# A nanobody against the helical face of Alba

The nanobody reviewed here covers one face of Alba, a DNA/RNA-binding protein from Methanosarcinales. Most of that face is a helix displaying methionines and alanines among polar and charged residues. The edge of a β-strand runs along one side, and a tyrosine from another helix borders the other.

Target sequence: MTPETSDVDTANQTNESDDNSVFVGKKSVMDYVMAIMAQFNKGTDDVVVKARGHAISRAVDAVEVTRNRYLPDIQVNDIKIGTEEMEGKRGDMVNVSWIELFLSRQ

Starting nanobody sequence: QWQLVESGGGLVQAGGSLRLSCTASGFISIAFVVGWYRQTAGNEREWVAFIFTNGIIGYADSVKGRFTISRDNAKNTVYLQMNSLKPEDTAVYYCAAVENTGELRYHWGQGTPVTVSS

Structure prediction before any mutation:
Amino acid sequence: MTPETSDVDTANQTNESDDNSVFVGKKSVMDYVMAIMAQFNKGTDDVVVKARGHAISRAVDAVEVTRNRYLPDIQVNDIKIGTEEMEGKRGDMVNVSWIELFLSRQ
Amino acid sequence: QWQLVESGGGLVQAGGSLRLSCTASGFISIAFVVGWYRQTAGNEREWVAFIFTNGIIGYADSVKGRFTISRDNAKNTVYLQMNSLKPEDTAVYYCAAVENTGELRYHWGQGTPVTVSS
């Protein structure tokens, strides 16, 4: 019923909806495996898998399951890590580790 | 937009079989992946199986060897054949078509209950 196009209004003309990213959170590893495979199925040759904090291990697991069991022709071309300052659950600012895994087909 | 409808659930004795169907009002053959999930009261949905358009199939360890996922493009339907059913397979079974550009986005059916009695 409610249209979803409000998130892509002209006030923000970035290509965020065309972003080839998979953000890993609290769902199961297999959910993220499916998300990664869906990105490659849309015809993009490059996918970035992103995670913060405790989700980092799950992101690595999802990428490795995808590569080893389902899409053996994808490669991890680059891995970036870093720290981001974020607002914690108590409202304080905390440092949170992050990872980006850059995947490509071939 | 398309809608998924599950059918084929019911009551069956342990050791028995059921075949679940997931039929799309649109083109299920164009869904990149169709998966089956199940859920018991008070718990998160648990992945059971998936089938991709390129023929890749996966199963959860708890059902491997007993469940078989397949697709029939002429009927726009994905099946889950469940054999050797156990009481712990009792759940509401959902099919989902999955797409994602940044976060998982599921298109869910309404669910079909399965009860496996001792």

All structures, and all judgments of whether a substitution helps, harms or preserves binding, are computed rather than measured. Residues are numbered sequentially along each chain, not by an antibody scheme. Each round makes substitutions in the parent, the best nanobody up to that point.

## CDR1 and the CDR3 loop

Round 1 makes F32N and T101G, and the variant ranks level with the starting design, which remains the parent. Binder Phe32 rests against target Ala38 and Asn41, whereas asparagine only grazes them, and binder Gly101 gives up most of threonine's already faint contacts. A new hydrogen bond from binder Asn54 to target Asn41 may offset the lost packing.

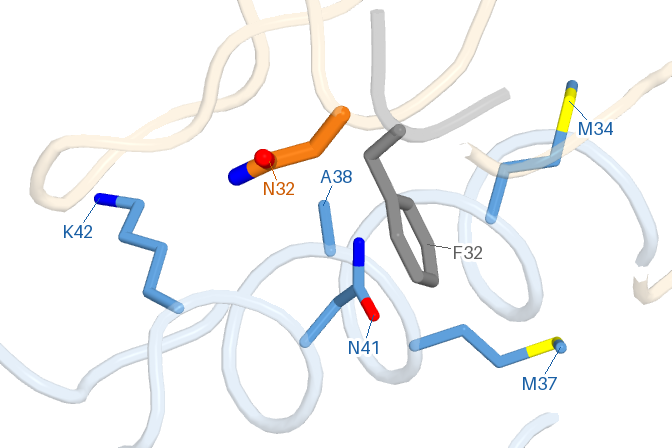
F32N near target Ala38, Asn41 and Lys42, with the old side chain in gray, the new one in orange and target residues in blue. Throughout, dashed lines are the polar contacts of just the one model drawn; the description keeps to bonds found in a majority of the models.

Round 2 combines E99L, N100S and R105F. Predicted binding is essentially unchanged, and the parent stays. Binder positions 99 and 105 have no lasting contact before or after, while Ser100 loses asparagine's light touch on target Ala38, Gln39 and Lys42. The pose shifts and binder Tyr37 leaves target Met34, at no evident net cost.

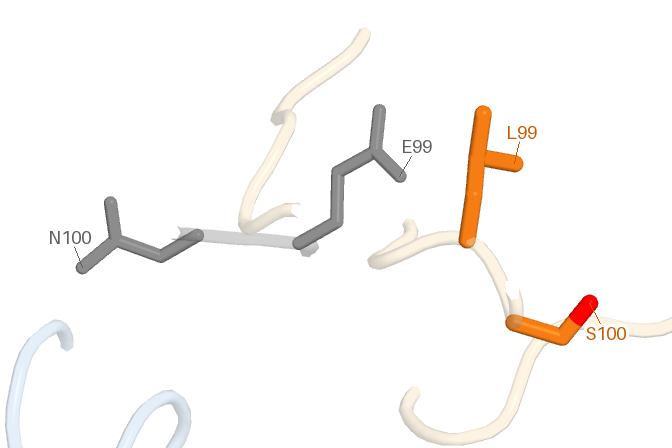
N100S and E99L, with the old binder laid onto the new pose and no target residue near enough to draw.

Round 3 tests G102P alone, which ranks worse and is dropped. The backbone of binder Gly102 hydrogen-bonds to the backbone of target Ser21 and Phe23 at the strand edge. The variant cannot be placed reliably, but proline lacks an amide hydrogen and restricts backbone shape, so it probably disrupts this pairing.

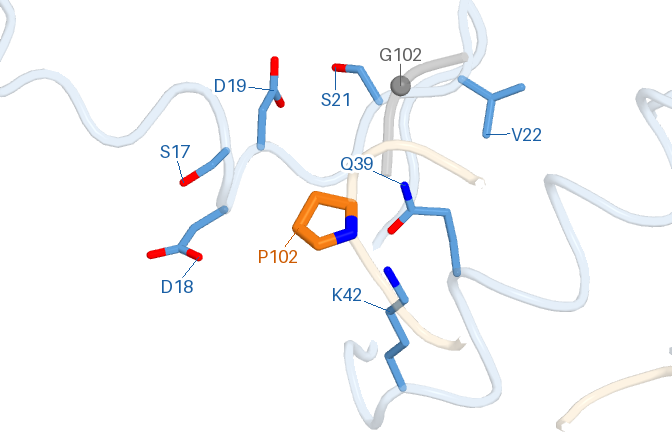
G102P laid onto the parent's pose, near target Asp19, Ser21, Val22 and Gln39.

Round 4 pairs F32Y with V33Y, and the variant is expected to be a weaker binder. In the parent, which is retained, Phe32 lies on target Ala38 and Asn41, and Val33 on target Met34. No dependable pose emerges for the tyrosines. Crowding at binder position 33 is a plausible cause, since the increase in size is much greater there.

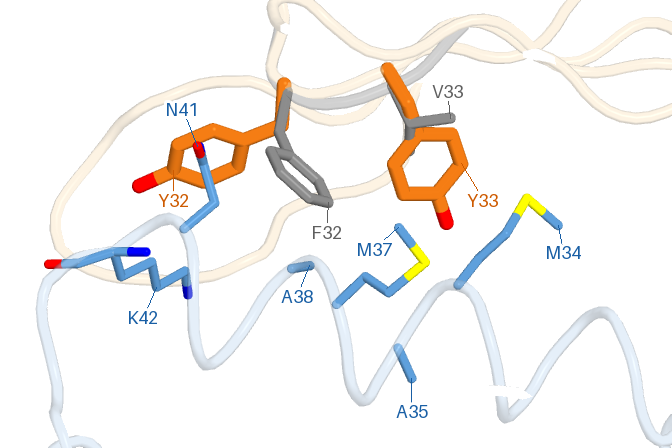
F32Y and V33Y laid onto the parent's pose, beside target Met34, Ala38 and Asn41.

Round 5 introduces A31G, F52T, T101G and L104P. The modelled interface improves, and this design becomes the parent. Binder Gly31 gains a backbone hydrogen bond to target Asn41, Thr52 preserves the contact with target Met37, and Gly101 remains marginal. Binder Pro104 keeps leucine's packing on target Tyr32 and Ala35 but loses Lys27 and Asp31.

The pose also shifts, bringing binder Val33 onto target Met37 and Ala38, and binder Asn100 onto target Gln39. Smaller side chains may let the loops settle against the helix, though no single substitution can be credited.

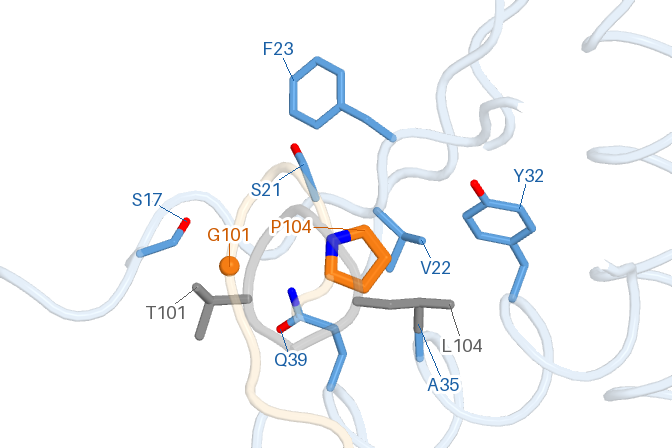
L104P and T101G with target Ser21, Phe23, Tyr32, Ala35 and Gln39.

## CDR2 and the methionine patch

Round 6 makes F50V, N54D, E99D and G101P, and the result ranks far worse, leaving the parent in place. Binder Phe50 spans a hydrophobic patch formed by target Met30, Met34, Met37 and Tyr70, while the other replaced residues make little or no contact. The variant has no trustworthy pose. Valine is probably too short to cover the patch, and the proline could also distort CDR3.

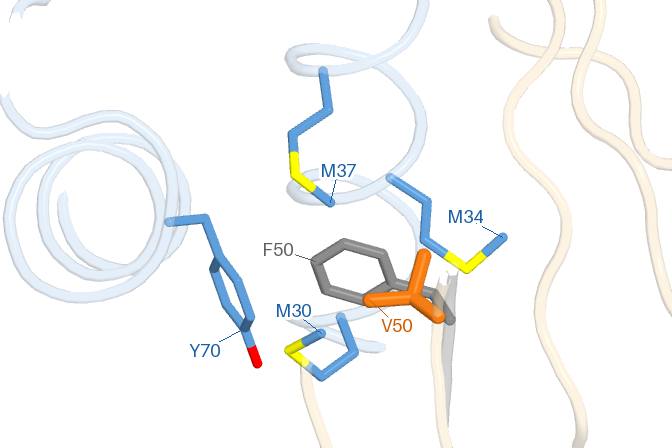
F50V facing target Met30, Met34, Met37 and Tyr70.

With G35D, I56L, I57V and A96I in round 7, the modelled interface deteriorates sharply, and the set is discarded. The parent's Ile56 lies against target Met37, Tyr70 and Leu71. Its Gly35 and Ile57 just reach target Met34 and Tyr70 respectively, and its Ala96 makes no stable contact. Without a reliable new pose the cause is uncertain, but aspartate at binder position 35 could bury a charge beside the methionines.

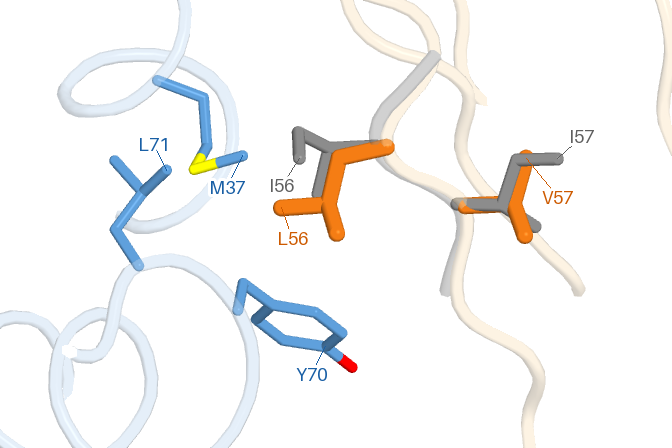
I56L and I57V laid onto the parent's pose, near target Met37, Tyr70 and Leu71.

Round 8 tries G35M, T52Y and V98F, which together rank worse and are not kept. Each larger side chain adds contact: binder Met35 packs against target Met34, Tyr52 reaches target Asn41 and hydrogen-bonds to the backbone of target Ala38, and Phe98 extends to that same alanine. Binder Pro104 also picks up target Lys27 and Asp31. However, binder Val33 loses target Met37 and Ala38, and binder Tyr37 loses target Met34. The added bulk seems to displace packing that is worth more.

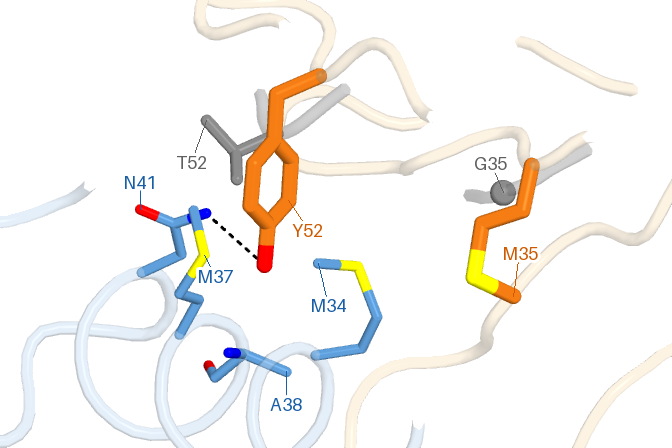
T52Y and G35M with target Met34, Met37, Ala38 and Asn41.

Round 9 combines F50I and E99G, giving what is expected to be a much weaker binder, so the parent stands. The variant cannot be positioned with confidence. Binder Glu99 has no steady partner on the target, so suspicion falls on removing the Phe50 ring from the methionine patch, although glycine might also loosen CDR3.

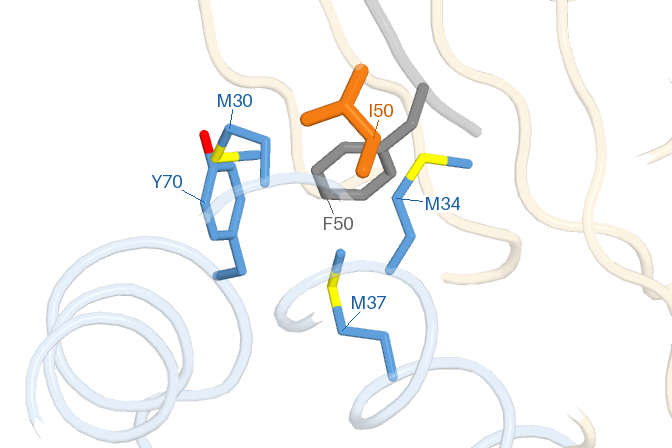
F50I beside target Met30, Met34, Met37 and Tyr70.

Round 10 brings F50W, T52I, E99I and G102I. It ranks far worse and is set aside, with no credible pose. The substitutions alter both the binder's cover of the methionine patch, through Phe50 and Thr52, and the glycine that pairs with target Phe23. Tryptophan may be too large, or β-branched isoleucine may not suit the backbone shape at position 102, but the effects cannot be separated.

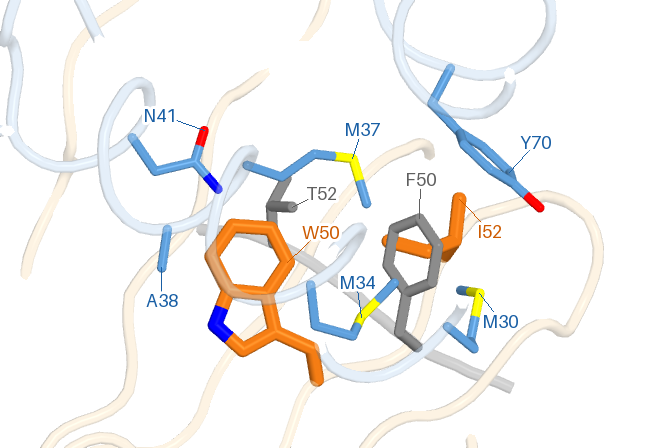
F50W and T52I with target Met30, Met34, Met37, Asn41 and Tyr70.

## The ends of the target helix

Round 11 makes N100A alone, which ranks better and is carried forward. Binder Asn100 hydrogen-bonds to the backbone of target Ala38 and Gln39, and packs against those residues and Lys42. Alanine keeps the packing without the hydrogen bonds, and binder Gly102 regains its backbone bond to target Ser21. Asparagine's bonds may not repay the cost of shedding water, and a methyl group may let the loop sit better on the strand.

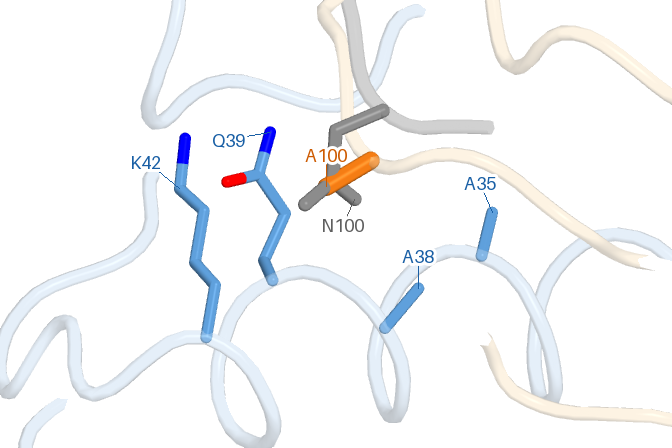
N100A against target Ala35, Ala38, Gln39 and Lys42.

Round 12 pairs V34I with T53A, and the modelled interface improves, giving a new parent. Binder position 34 loses its faint touch on target Met34, and Ala53 gives up threonine's hydrogen bond to target Asn41. These contacts do not explain the gain.

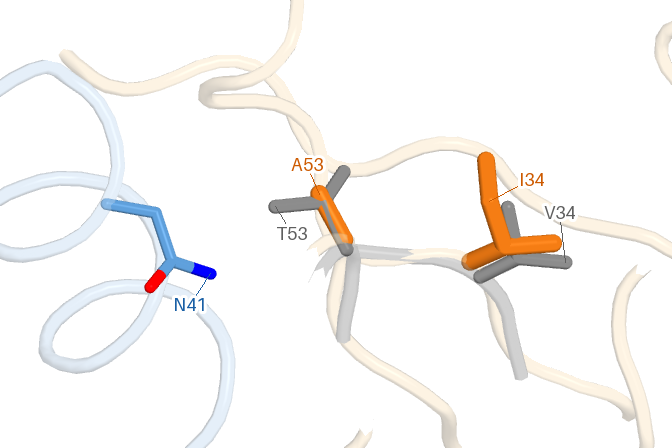
T53A and V34I, shown with target Asn41.

Round 13 introduces G31S, E103R and Y106W. The variant is expected to be a stronger binder and becomes the parent. Binder Ser31 packs against target Asn41 and Lys42, which Gly31 only skims in the outgoing parent. Binder Trp106 retains tyrosine's packing on target Lys27 and Asp31 but loses a hydrogen bond to the Asp31 backbone, while position 103 still just brushes target Phe23. Closer contact at position 31 or the broader indole ring could be responsible, but neither is tested alone.

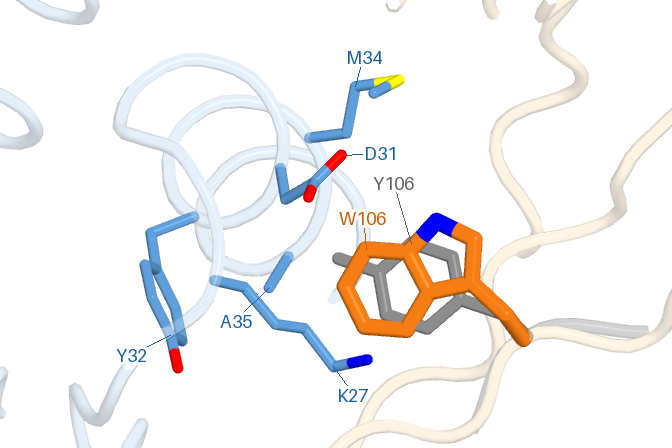
Y106W with target Lys27, Asp31, Tyr32, Met34 and Ala35.

## The hydrophobic centre and its charged rim

Round 14 tests F50G, T52V and R103S, and the modelled interface deteriorates greatly, so none is kept. Binder Gly50 loses hold of the methionine patch, and binder Ile56 comes off target Met37 and Tyr70. New packing appears, from binder Val52 on target Met37 and Asn41, Ile57 on target Met37 and Tyr70, and Trp106 on target Met34, but apparently cannot replace the ring. Binder position 103 remains peripheral.

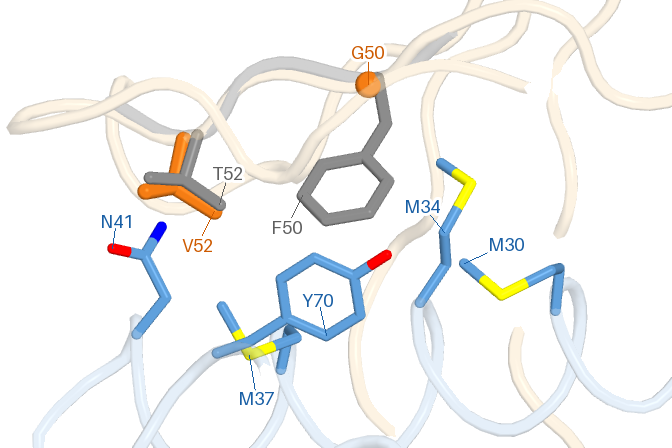
F50G and T52V near target Met30, Met34, Met37, Asn41 and Tyr70.

Round 15 combines S31M, V33F, V98R and P104W, ranks far worse and leaves the parent unchanged. All the replaced residues are compact and lie against the helix: Ser31 on target Asn41 and Lys42, Val33 on target Met34, Met37 and Ala38, Val98 on target Met34, and Pro104 on target Ala35. No convincing pose is found for the variant. Crowding is a likely cause, perhaps compounded by placing arginine's charge on a hydrophobic surface.

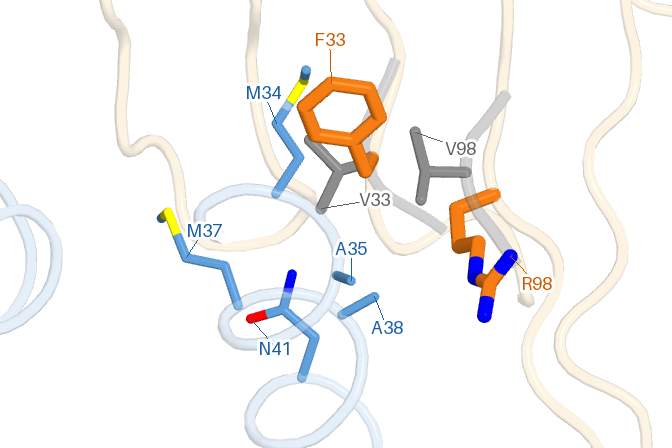
V33F and V98R laid onto the parent's pose, against target Met34, Ala35, Met37 and Ala38.

Round 16 makes R103E and W106R, with no appreciable change in rank, so the parent is retained. Binder Arg106 forms a salt bridge with target Asp31 but also lies against the positive target Lys27. Binder Glu103 likewise approaches a like charge, target Glu16, while binder Pro104 regains target Tyr32. The gains and repulsions may roughly cancel.

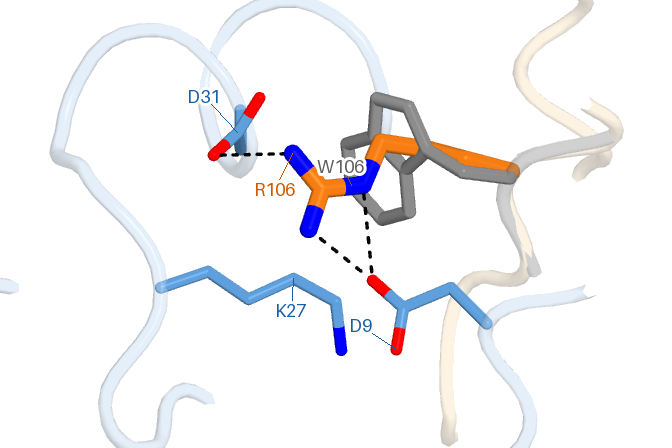
W106R near target Asp9, Lys27 and Asp31, with the old binder laid onto the new pose.

Round 17 tries F50M, I57L, G58V and W106H. A much weaker binder is predicted, and the set is dropped. Binder Met50 holds target Met34 and Met37 but loses Met30 and Tyr70, binder Ile56 again loses its packing, and Leu57 makes no lasting contact. The gains include binder Val58 on target Tyr70, hydrogen bonds from binder His106 to target Lys27 and the Asp31 backbone, and a salt bridge from binder Asp61 to target Arg69. These outlying contacts seem unable to make up for a poorly covered centre.

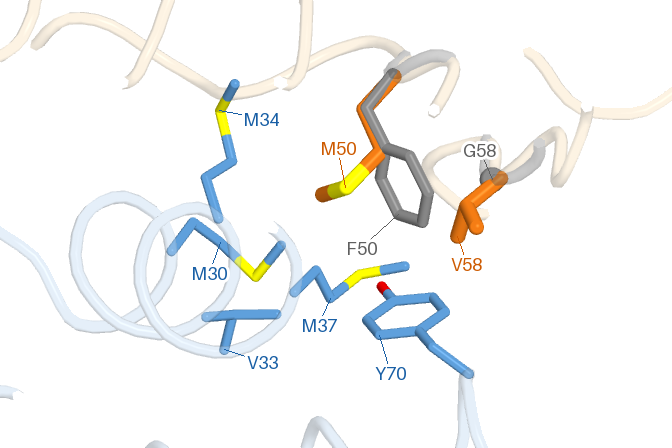
F50M and G58V with target Met30, Met34, Met37 and Tyr70, the old binder laid onto the new pose.

Round 18 pairs V33A with R103K, which ranks far worse and is not adopted. Binder Val33 fits against target Met34, Met37 and Ala38, whereas alanine only grazes target Met34 and Asn41. Binder Lys103 keeps the positive charge and gains contact with target Gln13, so the loss of valine's packing is the likelier cause.

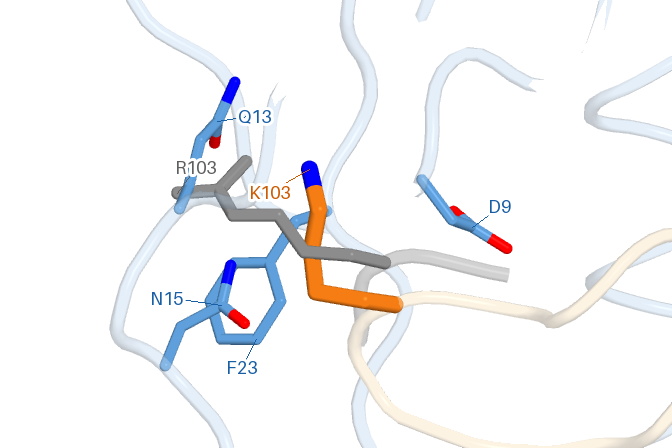
R103K near target Asp9, Gln13, Asn15 and Phe23, with the old binder laid onto the new pose.

## The interface as a whole

The best design is the one from round 13, which ranks far better than the start and has a confidently predicted interface. It carries A31S, V34I, F52T, T53A, N100A, T101G, E103R, L104P and Y106W.

Final nanobody sequence: QWQLVESGGGLVQAGGSLRLSCTASGFISISFVIGWYRQTAGNEREWVAFITANGIIGYADSVKGRFTISRDNAKNTVYLQMNSLKPEDTAVYYCAAVEAGGRPRWHWGQGTPVTVSS

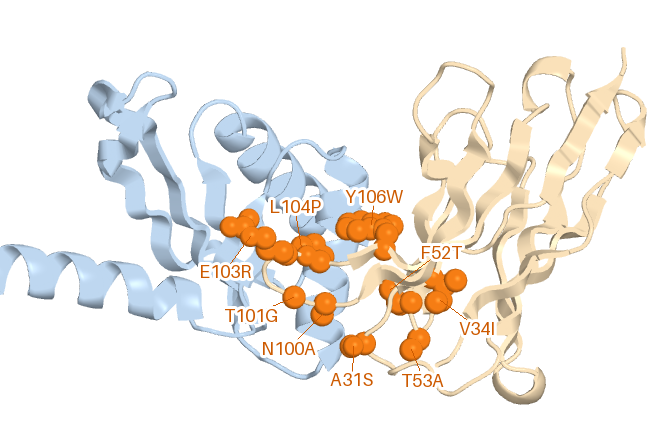
The whole final complex, with the target in pale blue, the binder in pale orange and side chains that differ from the start as orange spheres.

The predictions favor a closely fitted hydrophobic cover for target Met30, Met34, Met37 and Tyr70. Binder Phe50 and Val33 are central to it, supported by Trp47, Ile56, Val98 and Tyr37, the last also hydrogen-bonding to target Asp31. Every variant replacing Phe50 or Val33 ranks worse, whether the new residue is larger or smaller, although each carries other substitutions too.

Around that centre, the predictions favor glycine at binder position 102 for backbone pairing with target Ser21 and Phe23, and compact binder residues along the helix: Ser31, Pro104 and Ala100, whose benefit is shown in isolation. Binder position 106 suits a large side chain lying along target Lys27 and Asp31, while position 103 appears tolerant of either charge.

The changes to avoid are proline at binder position 102, loss of the phenyl ring at 50, a change of size at 33, and added bulk or charge at 35 and 98. In these models, extra hydrogen bonds and salt bridges at the rim do not compensate for lost packing on the methionines.